Mutating a nanobody against a Flavobacteriales AAA+ ATPase

The target is an AAA+ ATPase domain-containing protein from Flavobacteriales, possibly one domain of it: MSRALTVKNLYQKKFETFEFDGPWKEVFGNPSRSGIWLIYGKEKNGKTWGTLLLADYLSKFERVLYVSAEEGADMEFQRACQRAKIDKSSNMLIIEYEPIESLYKRLKTRKAPKIVVLDNLTMYNDELKASGIKKLKQDFPDTLFICVAHEERNKPYTAAATMASKLAKVIIRVQGLCLIVGGRVPGGNLNIDEEKAQLYHGTKK

The starting nanobody, numbered sequentially along its chain, is: DVQLQESGGGLVQAGGSLRLSCAASGSSYTPFEMGWWRQAPGKEREFVARIVAPVQKLLADSVKGRFTISIDSAENTLALQMNRLKPEDTAVYYCFAQDIKKYWGQGTQVTVSS

Here is the predicted structure of the unmutated complex.
Amino acid sequence: MSRALTVKNLYQKKFETFEFDGPWKEVFGNPSRSGIWLIYGKEKNGKTWGTLLLADYLSKFERVLYVSAEEGADMEFQRACQRAKIDKSSNMLIIEYEPIESLYKRLKTRKAPKIVVLDNLTMYNDELKASGIKKLKQDFPDTLFICVAHEERNKPYTAAATMASKLAKVIIRVQGLCLIVGGRVPGGNLNIDEEKAQLYHGTKK
Amino acid sequence: DVQLQESGGGLVQAGGSLRLSCAASGSSYTPFEMGWWRQAPGKEREFVARIVAPVQKLLADSVKGRFTISIDSAENTLALQMNRLKPEDTAVYYCFAQDIKKYWGQGTQVTVSS
Repeated sequence: MSRALTVKNLYQKKFETFEFDGPWKEVFGNPSRSGIWLIYGKEKNGKTWGTLLLADYLSKFERVLYVSAEEGADMEFQRACQRAKIDKSSNMLIIEYEPIESLYKRLKTRKAPKIVVLDNLTMYNDELKASGIKKLKQDFPDTLFICVAHEERNKPYTAAATMASKLAKVIIRVQGLCLIVGGRVPGGNLNIDEEKAQLYHGTKK
Repeated sequence: DVQLQESGGGLVQAGGSLRLSCAASGSSYTPFEMGWWRQAPGKEREFVARIVAPVQKLLADSVKGRFTISIDSAENTLALQMNRLKPEDTAVYYCFAQDIKKYWGQGTQVTVSS
């Protein structure tokens, strides 16, 4: 049960944010280190590539747990990480699918990663649903959950993805090798440079 | 290409209401973002309200509690319900939609008299 706050208490409350730089700051600002983010798109549009580039950038700030639930840690995922030029020393841990109860136990440890990428919500369709996304946010208030969803009919697919989009501080649609960023951030487009495996901001649309 | 057509602007007394509409035509279109910006004389264009990933609604602080944004996906129509209007809400209201490219409507004038 959460405690009520006075306005004075609220104004005294301190919030941790990421101190982003370059095109990341231009598009995301300095967002909160906790909450829900949503990434959705089709694989052919660079969804996994863009998600890995984002996760790698975030790993500079905190340990990232990448749950490769749909793809697993197979040859194709390895090649995706290599294409994203993720360094061997990256502060990123990769696991395959595990039931949500097991993930909860992992996240309750003292050394738990503070950034969790759920790739993707479809693999948890029976376990999370809309209420499960709310519960994750409530149970882990200092953790950032980056929810990855399939795109169907130009929107995030599943009830859990819909709830994630309602709660998200950052929403990203991946289309045409471009991360279209919105939500409670400045917003903008981050394009994937295929040769350098980098995101750049320089196109007005 | 997407074409945006605003309607519903006009003159209203303070405390009154108006409903703006924006029709998105050309295709069965569900953009990443649709919304409204406004521009008062002598001021820069400012954000009013948007819908992101067709379900997340975000409103500017100056209009929260007074304005409501909605979308009818069956008709591709974006609406802005404006209640308890104030003279400072006087502006040209622009509809926009965004994917990789941004699309703007031509604007509709809203004038709120004292």

Every structure and every effect on binding described here is a computer prediction, not a measurement.

The first variant makes three mutations in the nanobody: Phe32Leu, Arg50His and Lys101Val. Phe32, in CDR1, rests against the target's Tyr40, Ile171, Arg173, Ile180, Val181 and Gly182. Arg50, in CDR2, hydrogen-bonds to the target's Gly183 backbone, while Lys101, in CDR3, has no lasting contact. Predicted binding is far weaker than for the starting design, which remains the incumbent, the best so far. No reliable pose emerges. Plausibly leucine covers too little of the patch, or histidine cannot reach the backbone.

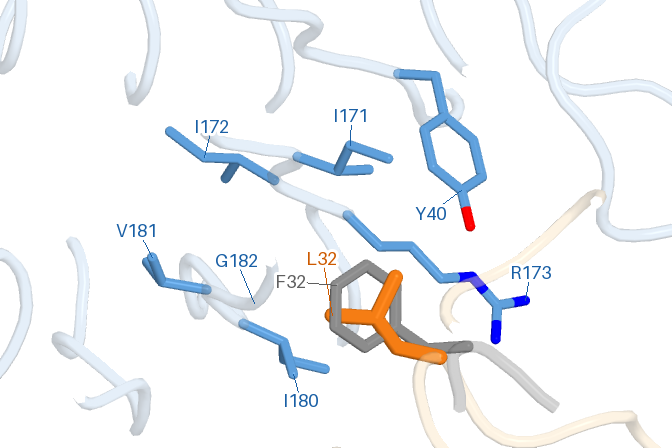
Phe32Leu near target Tyr40, Ile171 and Ile180, with the old side chain gray, the new one orange and target residues blue. Each close-up shows one of several predicted models, with close polar atoms joined by dashes; the text goes by what most predictions agree on, which may be fewer bonds.

Leu58Ile and Gln98Leu alter two marginal contacts: Leu58, in CDR2, grazes the target's Gly183 and Arg184, and Gln98, in CDR3, grazes Ile180 and Asn189. The pair is predicted to be tolerated, without gain, and is not kept. Ile58 now meets Gly183, and Leu98 meets Ile180 and Gly188. Elsewhere some contacts form, but the binder's Phe32 and Ala53 lose Tyr40, so gains and losses may cancel.

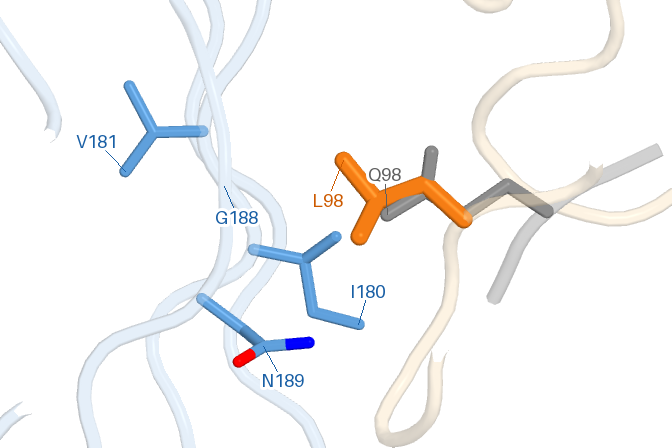
Gln98Leu beside target Ile180, Gly188 and Asn189.

At the same lightly engaged positions, Leu58Arg and Gln98Phe introduce larger side chains. Computed binding goes down sharply, and the variant cannot be placed reliably. Arg58 might be repelled by the target's Arg184, or a rigid ring at 98 might not fit.

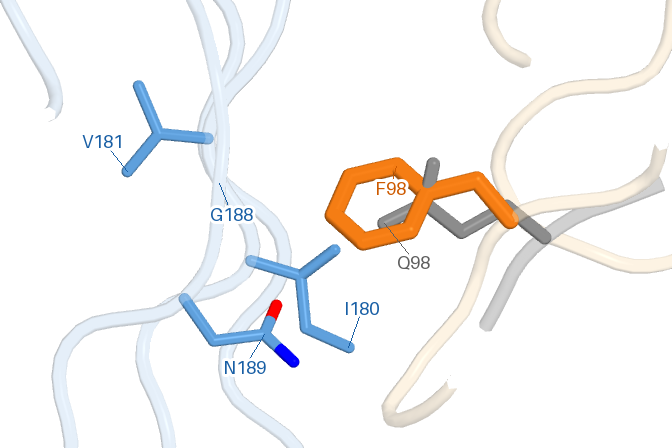
Gln98Phe beside target Ile180, Val181 and Asn189.

Next come Thr30Asp, Ala53Gly and Lys101Phe. Thr30, in CDR1, touches the target's Asn154; Ala53, in CDR2, lies against Tyr40 and Ile171; Lys101 has no steady partner. This is a poorer predicted binder, with an uncertain pose. Glycine removes a methyl group from a hydrophobic contact and loosens the loop, which could contribute.

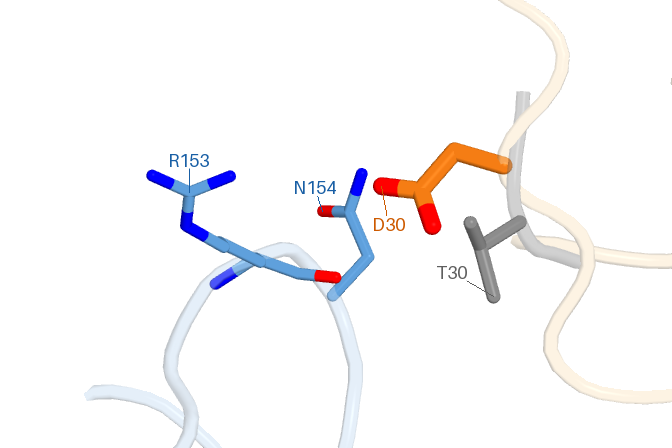
Thr30Asp near target Arg153 and Asn154, with the variant laid onto the incumbent's pose.

Pro54Gly and Lys57Pro move a proline within CDR2. Pro54 touches the target's Lys155, whereas Lys57 makes no regular contact. Predicted binding is essentially unchanged, and the incumbent stays. Neither new residue engages the target, which suggests that the Lys155 contact is dispensable.

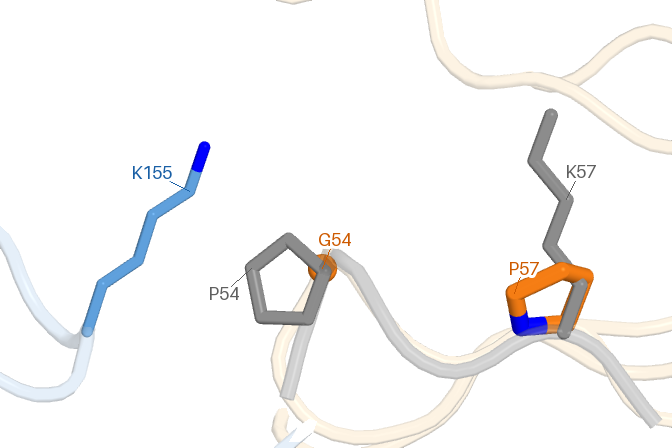
Pro54Gly and Lys57Pro, with target Lys155.

Phe32Trp enlarges the ring on the target's Ile171 and Ile180 patch. It comes with Gln56Ser in CDR2, where Gln56 touches Ile171 and hydrogen-bonds to the backbone of the target's Ser165 and Ala168. The combination is predicted to be severely damaging. With no dependable pose, we can only infer that tryptophan is too bulky, serine too short, or both.

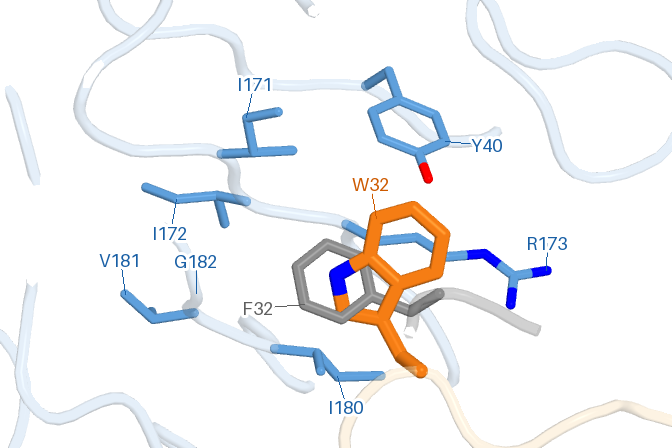
Phe32Trp among target Tyr40, Ile171, Arg173 and Ile180.

Lys101Trp and Lys102Trp replace two CDR3 lysines, neither in steady contact with the target. Predicted binding is much weaker, and no convincing complex forms. Lost contacts cannot explain this; two bulky rings may disturb the loop that presents the binder's Asp99, which forms a salt bridge with the target's Arg173.

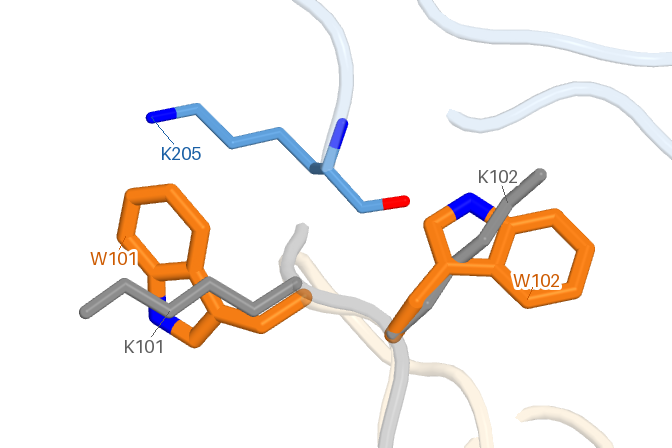
Lys101Trp and Lys102Trp, with target Lys205 and the variant laid onto the incumbent's pose.

Phe32Ile and Gln56Asn return to the ring on the hydrophobic patch and the amide that bonds to the target's Ser165 and Ala168. Computed binding drops steeply, again without a trustworthy pose. Both mutations preserve general chemical character, so shape and reach probably matter: isoleucine has no flat face, and asparagine is one carbon shorter than glutamine.

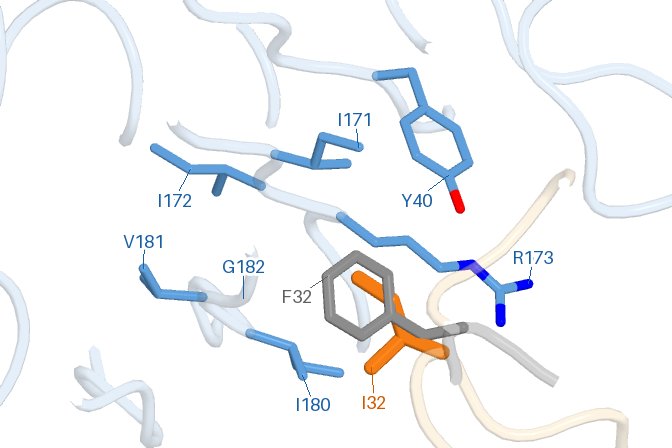
Phe32Ile among target Tyr40, Ile171, Ile180 and Val181.

Another variant pairs Thr30Ile, at the contact with the target's Asn154, with Gln98Arg, where glutamine only brushes Ile180 and Asn189. These mutations are predicted to be advantageous, and both enter the incumbent. Ile30 only skims Asn154, but Arg98 hydrogen-bonds to Asn189 and to the backbone of Val181 and Gly188. Arginine is long and flexible and can donate several hydrogen bonds, which leucine and phenylalanine cannot. It is the likelier source of the gain, although it is not tested alone.

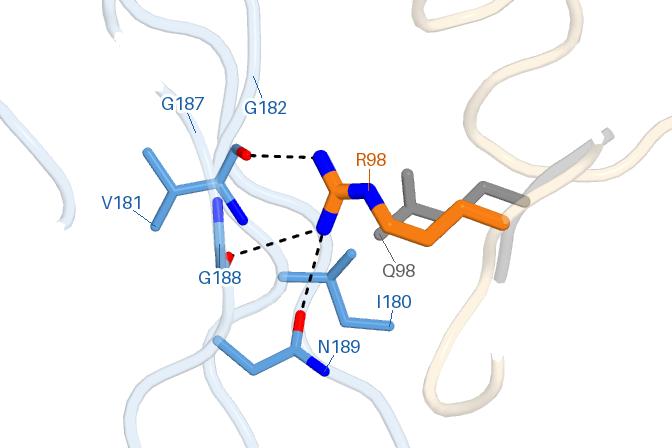
Gln98Arg near target Val181, Gly188 and Asn189.

Phe32Tyr adds a hydroxyl to the ring, and Ala53Gly removes the neighboring methyl; both old residues touch the target's Tyr40 and Ile171. The result is a poorer predicted binder than the new incumbent. Tyr32 keeps most of the ring's contacts and hydrogen-bonds to the backbone of Ile171 and Gly182, but it loses Tyr40, and Gly53 makes only faint contact. The new bonds may not repay the cost of burying a polar group and loosening the packing.

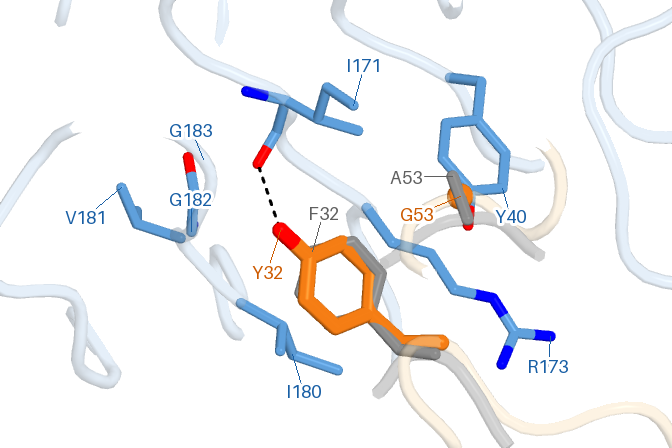
Phe32Tyr and Ala53Gly near target Tyr40, Ile171 and Gly182.

Val52Ile, Leu58Glu and Ile100Gly span CDR2 and CDR3. Val52 touches the target's Ile171, and Leu58 grazes Arg184. Ile100 lies against Gln175 and Ile180, with its backbone bonded to Asn189. Computed binding goes down. Ile52 meets Gly182 instead, Glu58 forms no steady salt bridge, and Gly100 retains only the backbone bond. Uncovering the target's hydrophobic Ile180 is one likely cost.

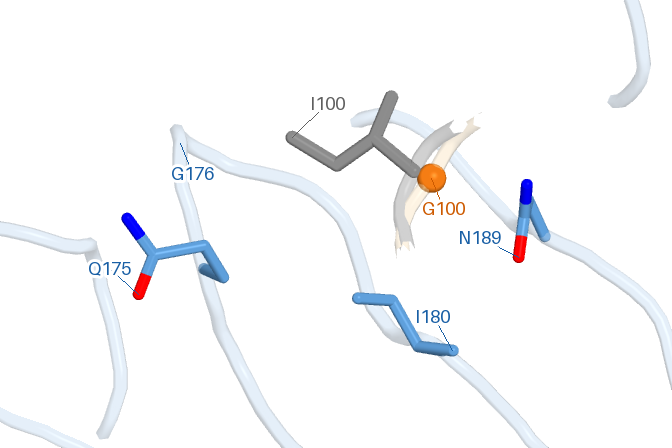
Ile100Gly near target Gln175, Ile180 and Asn189.

Lys57Thr changes a residue with no steady partner, while Ile100Arg replaces the side chain on the target's Gln175 and Ile180. Predicted binding is stronger, and this variant becomes the incumbent. Thr57 brushes Arg184, and Arg100 lies along Cys178 and Ile180, preserving the backbone bond to Asn189. Arginine's hydrocarbon stem can apparently supply packing that glycine cannot. Removing a positive charge near Arg184 may also help.

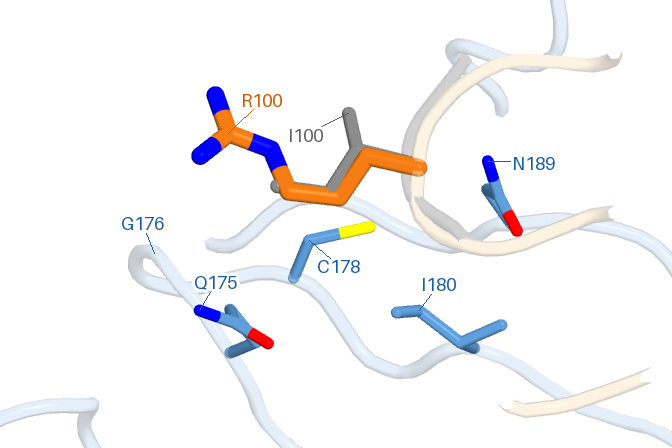
Ile100Arg near target Cys178, Ile180 and Asn189.

Tyr29Leu, Ile30Ser and Lys102Pro follow. In CDR1, Tyr29 now rests on the target's Asn154 and Ile30 grazes it; Lys102 has no regular contact. The set is predicted to be strongly damaging. Ser30 touches Asn154 and its backbone bonds to Arg173, but Leu29 disengages and the binder's Ala53 loses Pro156. These modest shifts hardly explain so large a drop, though proline may also distort CDR3.

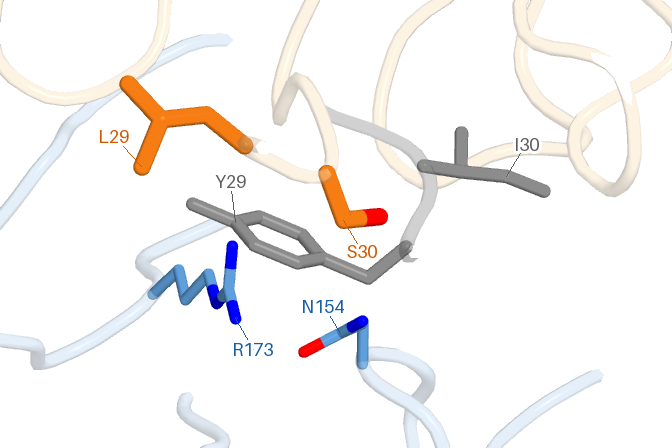
Ile30Ser and Tyr29Leu near target Asn154 and Arg173.

Pro31Leu alters a CDR1 residue without steady contact, and Leu58Ile revisits the light touch on the target's Arg184. Computed binding holds about level, so neither is adopted. Leu31 finds no partner, while Ile58 settles against Gly183 and Arg184. As before, closer packing here seems to add little.

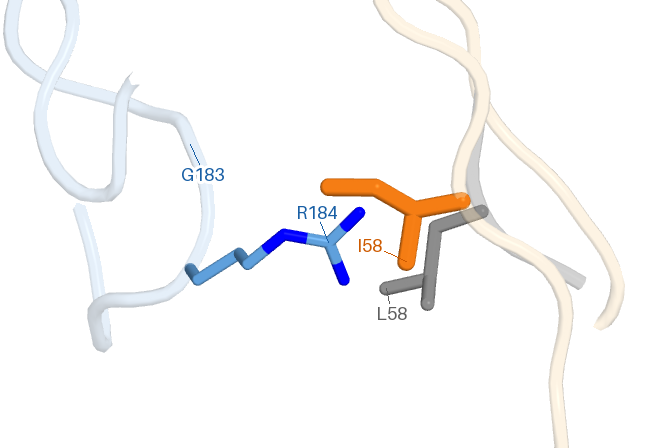
Leu58Ile beside target Gly183 and Arg184.

Ile30Arg and Val55Leu lengthen two side chains: Ile30 skims the target's Asn154, and Val55, in CDR2, sits against Lys166 in a helix. This is a far poorer predicted binder. Arg30 and Leu55 make only slight contact. The binder's Pro54 gains Pro156 and Ser165, while Ala53 loses Tyr40, Pro156 and Ile171. Leucine may displace CDR2, and Arg30 may be unwelcome near the target's Arg153 and Lys155.

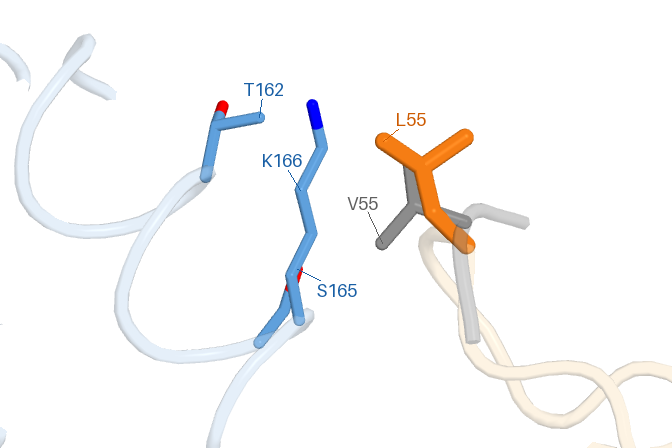
Val55Leu beside target Thr162, Ser165 and Lys166.

Glu33Gln and Met34Arg change CDR1 residues with no lasting target contact, and Pro54Asn replaces the proline touching the target's Lys155. Computed binding goes up, and all three join the incumbent. Asn54 still touches Lys155, and Gln33 and Arg34 remain unengaged. The contacts do not explain the gain; a change in loop conformation is one possibility.

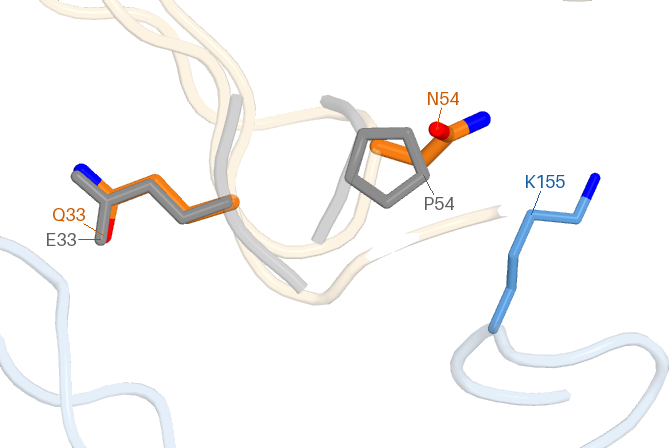
Pro54Asn and Glu33Gln, with target Lys155.

Pro31Asp, Phe32Ile and Arg50Asn are made together. Pro31 now grazes the target's Arg173, Phe32 covers the patch around Ile171 and Ile180, and Arg50 bonds to the Gly183 backbone. Predicted binding is far weaker, with no reliable pose, and the incumbent stands. As in the first variant, losing the ring and shortening residue 50 are both plausible causes.

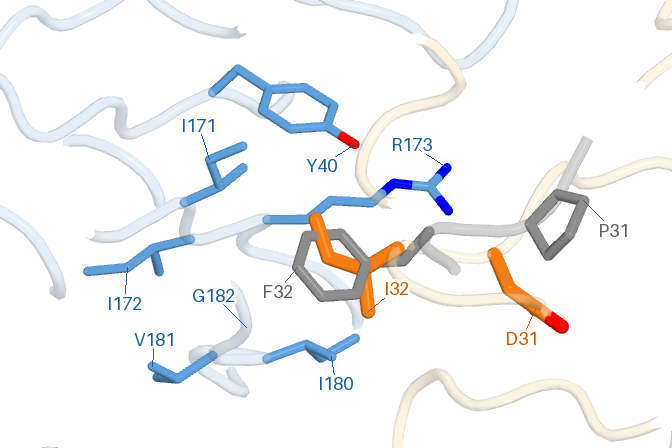
Phe32Ile and Pro31Asp near target Ile171, Arg173 and Ile180.

The best design overall carries Thr30Ile, Glu33Gln, Met34Arg, Pro54Asn, Lys57Thr, Gln98Arg and Ile100Arg. It is a far better predicted binder than the start, with a confidently modelled interface. Its sequence is: DVQLQESGGGLVQAGGSLRLSCAASGSSYIPFQRGWWRQAPGKEREFVARIVANVQTLLADSVKGRFTISIDSAENTLALQMNRLKPEDTAVYYCFARDRKKYWGQGTQVTVSS

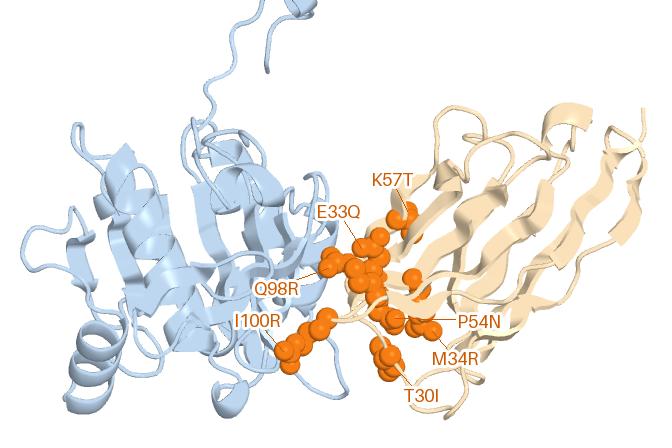
The final complex, with the target pale blue, the binder pale orange and side chains that differ from the start as orange spheres.

The predictions favor a binder that covers the target's strand residues Tyr40, Ile171 and Ile180 with hydrophobic groups: phenylalanine at 32, supported by small side chains at Val52 and Ala53. Around this patch they favor long polar side chains that reach the target's backbone, with Arg50 at Gly183, Gln56 at Ser165 and Ala168, and Arg98 at Val181 and also bonded to Asn189. Asp99 pairs with the target's Arg173 throughout the retained designs, though it is never varied. Position 100 appears to need a side chain that can lie along Ile180, and compact Val55 suits the helix at Lys166. Positions 54, 57 and 58 accept some change.

The predictions disfavor variants that replace Phe32, shorten Arg50 or Gln56, put glycine at 53 or 100, give 58 a charge, or put aromatic rings at 98, 101 or 102. Because every variant combines mutations, these preferences are inferred from patterns, and no single mutation's effect is established.